# Changes to a minibinder against a DUF4189 domain-containing protein

The target was a DUF4189 domain-containing protein from Rhodospirillales, possibly a single domain of it. Its site combined a helical surface with neighbouring strands, offering aromatic side chains bordered by charged ones.

Target sequence: MKWFLGPLLALQVAQSDGLTPAVTLSQEAWAGYQFYLLSMGSGTGTFAVSPDGRGWGFSYCATGNCGGDNRELALAKCKERAQFDCIVFALNDRVQVQYSVQ

Starting minibinder, 91 residues: GKKFFFGEILEDIEELIEEIIEVMQEVEESEDDDDEIAEVIAKVAKKIVKNKITLEQIKALLEYLAEQGSPKFAQLFAKLYEVAEGILEEQ

Predicted complex (target, then binder):
């Protein structure tokens, strides 16, 4: 039996006026995000994705005080992998864009 | 556990297991590079979804590979189990 929380995915792809950023994550990007969350734990981090949802990158600090710029690093790693400019998908554990998963 | 079902659970995914082992050898050569480990886990997770592998099959795979491999494999497959659980809950 497939557990599904009903309209959560539909809400995540919905946009208010068609100008809201939206991304459809590949299974690989979604798995990368899960790994990032597990590795970051209660710390800080940034997870970035390419606009097509296939590229991704992250940087985190599990202690919360690593002195780096997780946002710059996550975007740079995502760009290197995707070969495109990326956007911030999540800051820490809070997703910043509307999304769905393929 | 259920070691009588171990081999039967894994028979349907033998080709996938061979691919996972090849990828795990790559990880063994990669010293604690989180970006490379994340990429490997993502590739395996995609195959889990594509082949409709269950959490029970993943657990049996973890037990099998823990008996065959190093502690590094056990740690990696524990992370894979958690990632797979998150993915399958979304399905």
């Amino acid at each position: 039996m497939k557990w599904f929380l009903g309209p959560l995915l539909a809400l995540q792809v919905a946009q208010s006026d068609g100008l809201t950023p939206a991304v459809t994550l590949s299974q690989e990007a979604w798995a990368g995000y899960q790994f990032y969350l597990l590795s970051m734990g209660s710390g800080t981090g940034t997870f970035a994705v390419s606009p097509d949802g296939r590229g991704w990158g992250f940087s985190y600090c599990a202690t919360g005080n690593c002195g780096g710029d997780n946002r710059e690093l996550a975007l740079a790693k995502c760009k290197e992998r995707a070969q495109f400019d990326c956007i911030v998908f999540a800051l820490n554990d809070r997703v910043q864009v509307q999304y769905s998963v393929q | 556990g259920k070691k009588f079902f171990f081999g039967e659970i894994l028979e349907d995914i033998e080709e996938l297991i061979e691919e996972i082992i090849e990828v795990m050898q790559e990880v063994e050569e990669s010293e604690d590079d989180d970006d490379e480990i994340a990429e490997v886990i993502a590739k395996v997770a995609k195959k889990i979804v594509k082949n409709k592998i269950t959490l029970e099959q993943i657990k049996a795979l973890l037990e099998y590979l823990a008996e065959q491999g190093s502690p590094k494999f056990a740690q990696l497959f524990a992370k894979l189990y958690e990632v797979a659980e998150g993915i399958l809950e979304e399905q």

All structures and binding outcomes here came from computation, and none was measured.

The binder began with helices 2 and 4 facing the target. Its I37, A38, I41, K79 and V83 gathered around target F35, with A38 also meeting target W56 and F58. Binder D34 hydrogen-bonded to target Y60, while binder D35 and K46 formed salt bridges with target K77 and E28, respectively. Each mutant was made from the current lead, meaning the best design so far, and compared with it.

1. I41→L/V83→R scored below the starting design, which remained the current lead. Binder I41 had rested on target F35, and V83 on target A31, Q34 and F35. The mutant could not be placed reliably, so its contacts were unknown. A long, charged arginine plausibly suited that largely nonpolar patch poorly, although leucine's different branching could also have mattered.

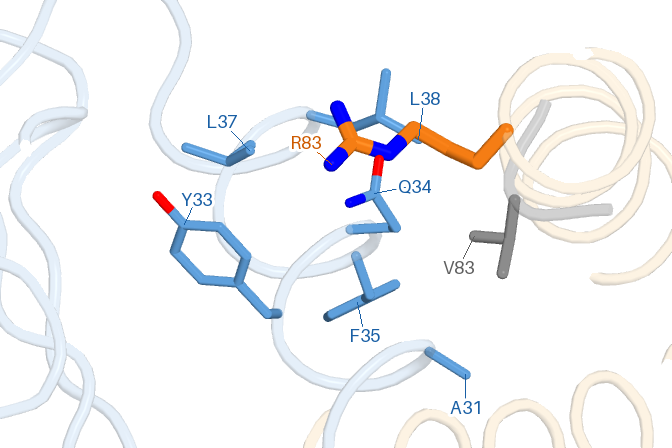
V83→R is overlaid on the earlier pose near target A31, Q34, F35 and L38, with the old side chain gray, the new one orange and target residues blue. Throughout, dashed lines are the polar contacts of just the one model drawn; a bond that most other predictions lack is treated as absent in the text.

2. D35→P/E82→S scored far below the current lead. Binder D35 had paired with target K77, and E82 had leaned on target L38; no dependable binding geometry emerged for their replacements. Proline cannot form that salt bridge and restricts the backbone, while serine has less reach than glutamate. Either change might have been responsible.

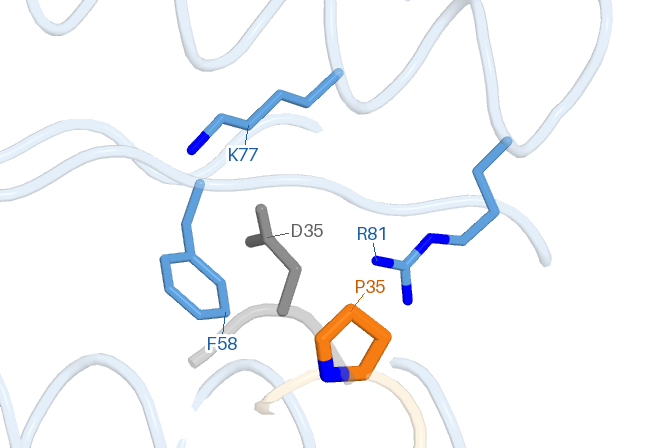
D35→P is laid onto the earlier pose beside target F58, K77 and R81.

3. With A38→V/E39→Q, the mutant scored far below the current lead. The methyl group of binder A38 had nestled against target F35, W56 and F58, whereas E39 only grazed target W56 and R81. The new complex was too uncertain to read, but the old contacts suggested that branched valine was too bulky to sit among those rings.

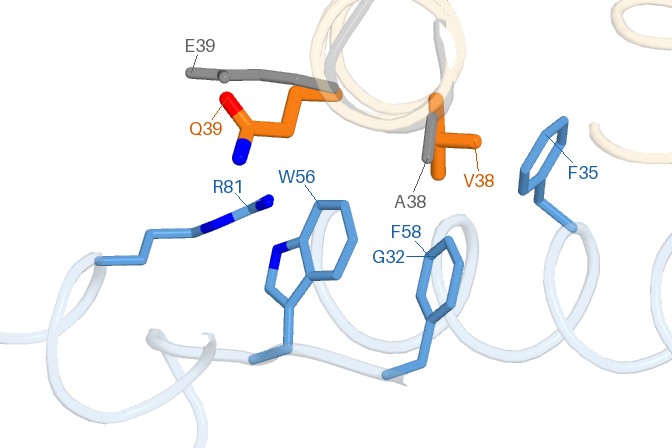
A38→V/E39→Q is superimposed on the earlier pose with target G32, F35, W56, F58 and R81.

4. A38→K/I41→M also scored far below the current lead. Both original residues had touched target F35, and the mutant had no trustworthy placement. Lysine would have brought length and charge into the aromatic cluster, a likely penalty, though its effect could not be separated from that of methionine.

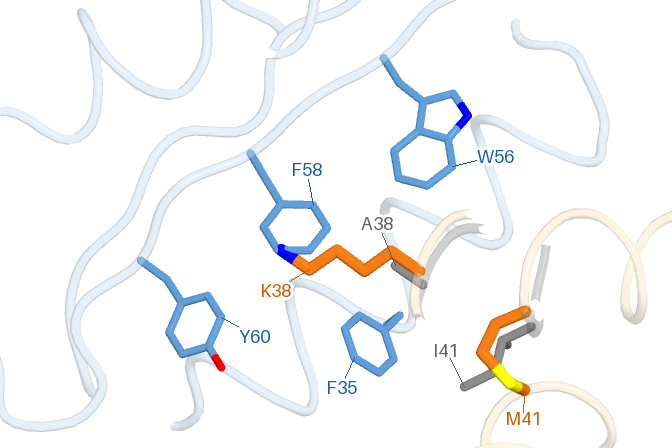
A38→K/I41→M is laid onto the earlier pose near target F35, W56, F58 and Y60.

5. A45→V/G86→A scored far above the current lead and replaced it, so both changes were carried forward. Binder A45 had scarcely reached target A31, and G86 had only brushed target Q34; V45 and A86 now packed against those same partners. Binder K79 gained a hydrogen bond to target S39, and I87 spread onto target W30 and Q34, although E82 loosened from target L38. Modest nonpolar additions apparently filled spare room, and alanine may also have steadied helix 4, since it favors helices more than glycine does. Neither change was tested alone.

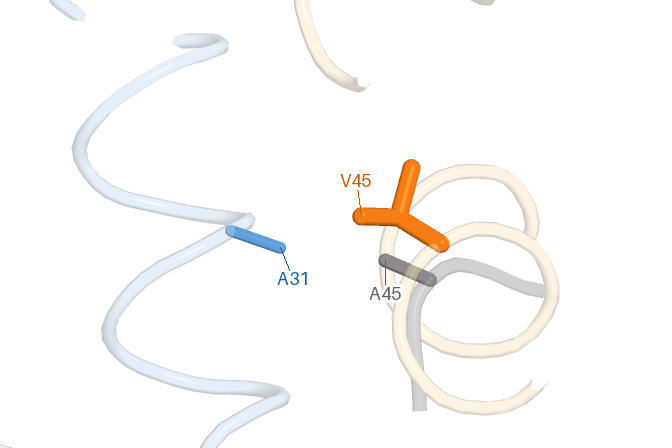
A45→V is shown beside target A31.

6. The E82→V/E90→D mutant scored below the current lead. Binder V82 settled against target L38, which E82 had only skimmed, and position 90 remained marginal to target W30. Binder D34 added packing against target Y60, while K79 gained contact with target L38 but lost its hydrogen bond to S39. That loss, or the weaker helix preference of valine and aspartate, may have outweighed the extra packing.

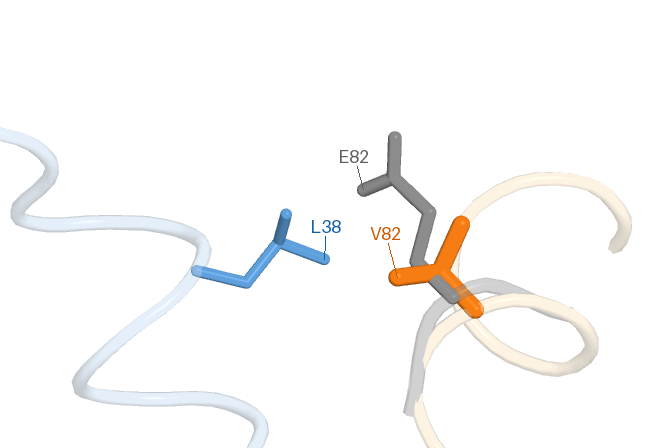
E82→V is shown next to target L38.

7. A38→I/I87→R scored far below the current lead. Binder A38 had occupied the aromatic cluster, and I87 had covered target W30, A31 and Q34. No reliable arrangement was found for the mutant. Crowding at position 38 would have agreed with the valine and lysine results, but arginine also put a charge where a nonpolar side chain had fitted.

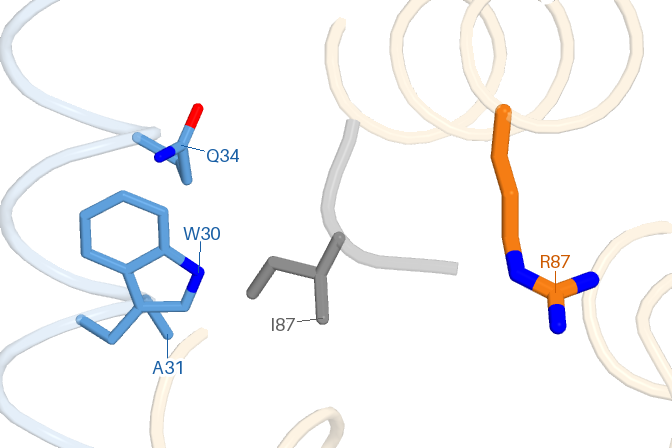
I87→R is overlaid on the earlier pose with target W30, A31 and Q34.

8. D34→Q/K43→Y scored about level with the current lead and was not kept. Binder D34 had touched target F35 and hydrogen-bonded to Y60, whereas the new glutamine only grazed target F35, F58 and Y60. Binder position 43 hardly reached target E28 with either side chain. The hydrogen bond therefore seemed dispensable, unless tyrosine compensated in a way the contacts did not show.

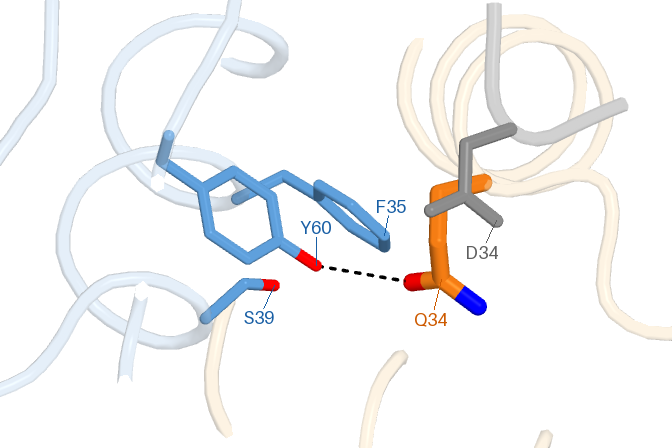
Binder D34→Q is shown with target F35, S39 and Y60.

9. Carrying E39→V/I41→F, the mutant scored far below the current lead. Binder position 39 stayed against target W56, while F41 extended beyond target F35 to A31 and L38, and the binder shifted. New contacts joined binder D34, V45 and K46 to target Y60, W30 and E28, respectively. However, binder V83 lost its packing against target A31 and F35, as did A86 against target Q34. The larger ring probably displaced helix 4, costing more than the new contacts returned.

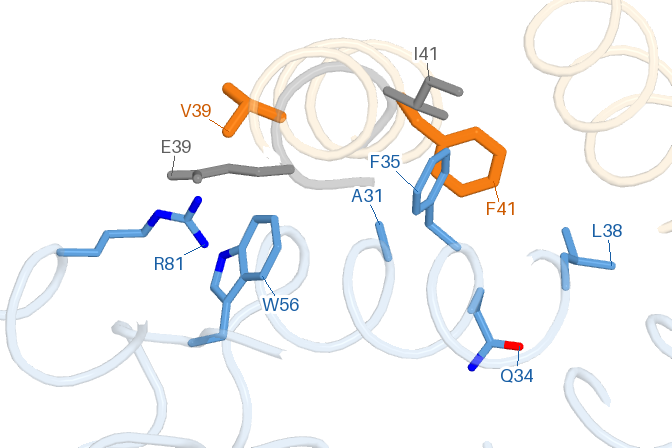
E39→V/I41→F is shown with the old binder laid onto the new pose, near target A31, F35, L38 and W56.

10. I37→R/V83→L scored far below the current lead. Binder I37 and V83 had both lain against target F35, with V83 also meeting target A31 and Q34. The mutant's placement was too doubtful to assign contacts. Arginine may have spoiled the nonpolar cover over the ring, or leucine may have overfilled the space that valine occupied.

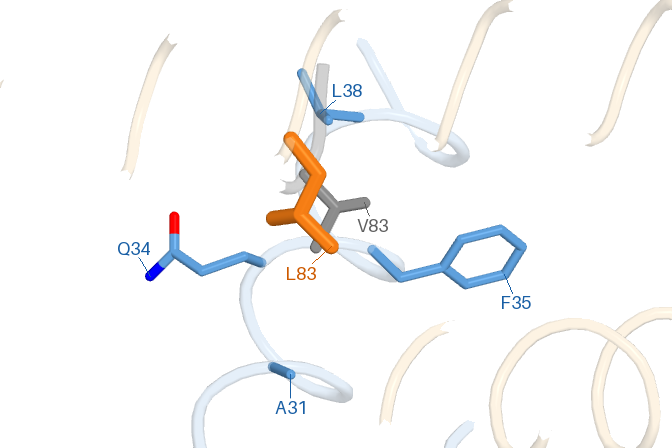
V83→L is shown among target A31, Q34, F35 and L38.

11. The D34→G/I41→L pair scored far below the current lead. Binder D34 had engaged target F35 and Y60, and I41 had sat on F35, but the mutant gave no credible complex. Glycine could have loosened helix 2. Leucine at position 41 had now appeared in two lower-scoring mutants, suggesting that isoleucine's shape mattered, though neither isolated it.

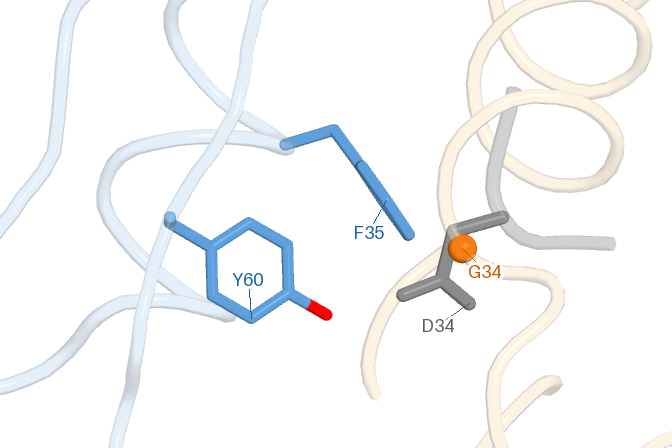
D34→G is shown beside target F35 and Y60.

12. F77→L/I87→V scored above the current lead and took its place, with both changes retained. Binder V87 kept isoleucine's contacts with target W30, A31 and Q34, and binder A42 gained packing against target A31. Binder position 77 had no consistent contact with the target before or after. The smaller valine may have allowed closer seating, or leucine may have adjusted the binder's internal packing.

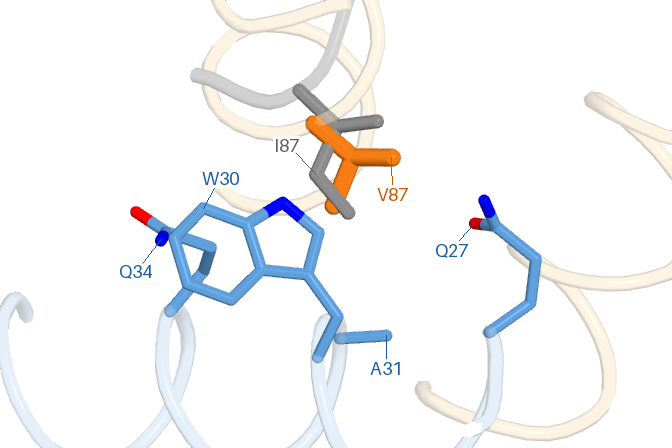
I87→V is shown with target Q27, W30, A31 and Q34.

13. E39→G/K50→E scored about the same as the current lead, which stayed in place. Binder position 39 only skimmed target W56 and R81 in both designs, and position 50 made no lasting contact. Their peripheral locations probably explained why removing one side chain and reversing the other's charge mattered so little.

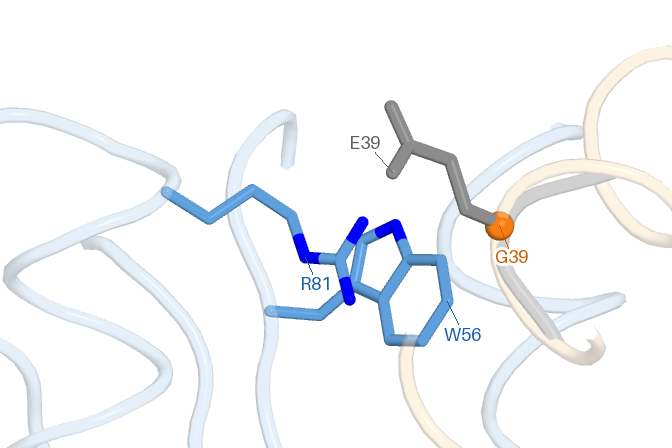
E39→G is shown near target W56 and R81.

14. With D34→E/A66→E, the mutant scored roughly even with the current lead and was set aside. Binder E34 preserved the hydrogen bond to target Y60 and added packing against target F35 and Y60. Position 66, in binder helix 3, had no stable target contact either way. Extra contact at position 34 thus brought no evident benefit.

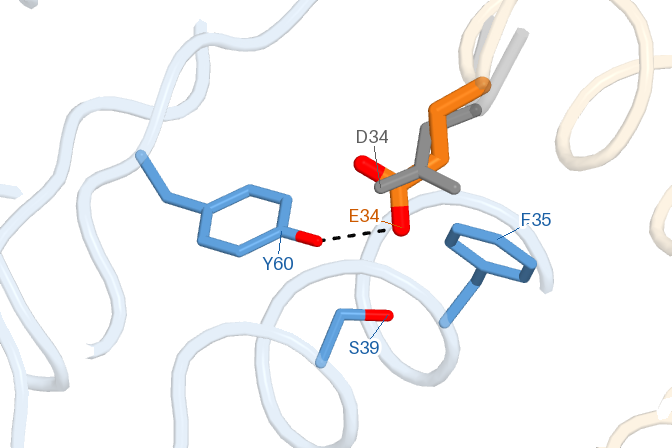
D34→E is shown with target F35, S39 and Y60.

15. K43→L/V87→G scored far below the current lead. Binder V87 had packed against target W30, A31 and Q34, but glycine offered only a backbone hydrogen bond to W30, and binder A42 lost its packing against target A31. Binder L43 now rested on target E28, with which K46 also formed a salt bridge. These gains seemingly could not offset the missing valine side chain and a more flexible helix 4.

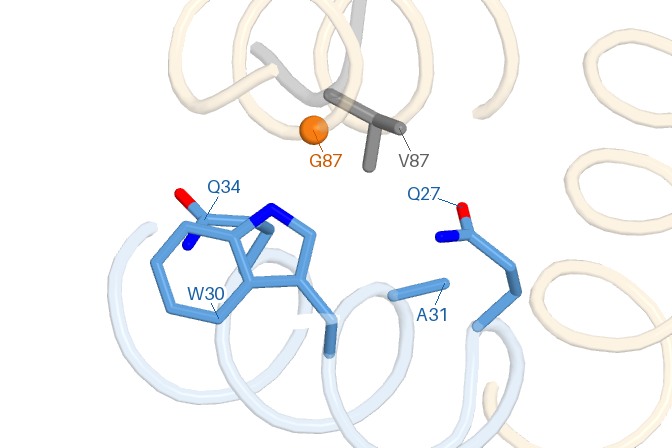
V87→G is shown beside target Q27, W30, A31 and Q34.

16. The D34→F/A86→L mutant scored far below the current lead. Binder F34 lacked the hydrogen bond to target Y60 and merely brushed the nearby rings. Binder L86 reached target L38 as well as Q34, but A42, K46 and V87 lost packing against target A31, Q27 and Q34, respectively. Since glutamine had given up the same hydrogen bond without evident cost, leucine wedging the surfaces apart seemed the likelier cause, although phenylalanine could have contributed.

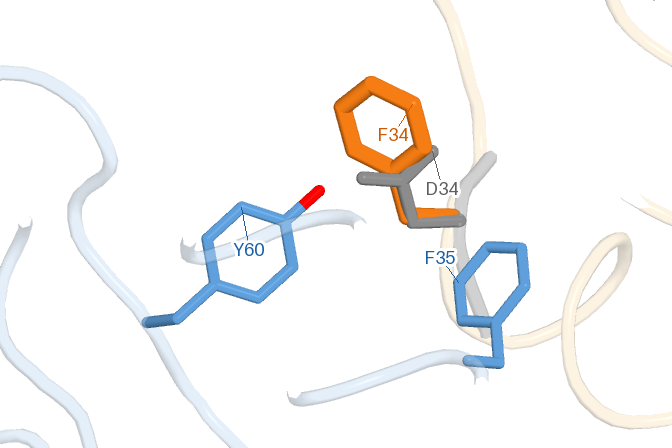
D34→F is shown next to target F35 and Y60.

The best design overall was mutant 12, carrying A45→V/F77→L/G86→A/I87→V. It scored far above the starting design, and its interface was predicted with confidence.

Final sequence: GKKFFFGEILEDIEELIEEIIEVMQEVEESEDDDDEIAEVIAKVVKKIVKNKITLEQIKALLEYLAEQGSPKFAQLLAKLYEVAEAVLEEQ

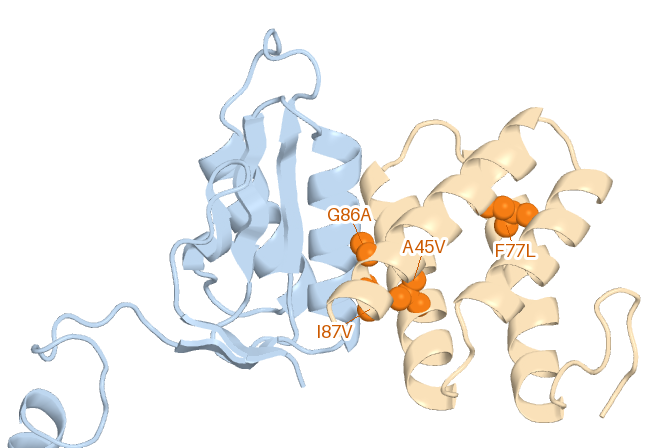
The final complex is shown with the target pale blue, the binder pale orange and the side chains of A45→V/F77→L/G86→A/I87→V as orange spheres.

The predictions favored closely fitted, small to medium nonpolar side chains on binder helices 2 and 4. Binder I37, I41 and V83 covered target F35, A38 fitted against target F35, W56 and F58, and A42 met target E28, A31 and W56. Valine at 45, alanine at 86 and valine at 87 completed the packing along target W30, A31 and Q34. Around this core, the best design kept an acidic D35 paired with target K77 and a K79 hydrogen-bonded to target S39, while binder K46 lay against target Q27 and E28, and E90 against target W30. Binder position 34 accepted aspartate, glutamate or glutamine, and positions 39, 43, 50 and 66 each tolerated a substitution.

Because changes came in pairs, the preferences at single positions remained inferences. On that evidence, the predictions favored avoiding anything larger than alanine at binder position 38, replacements for isoleucine at 41, extra bulk at 83 or 86, arginine in the nonpolar core, proline at 35 and glycine at 87.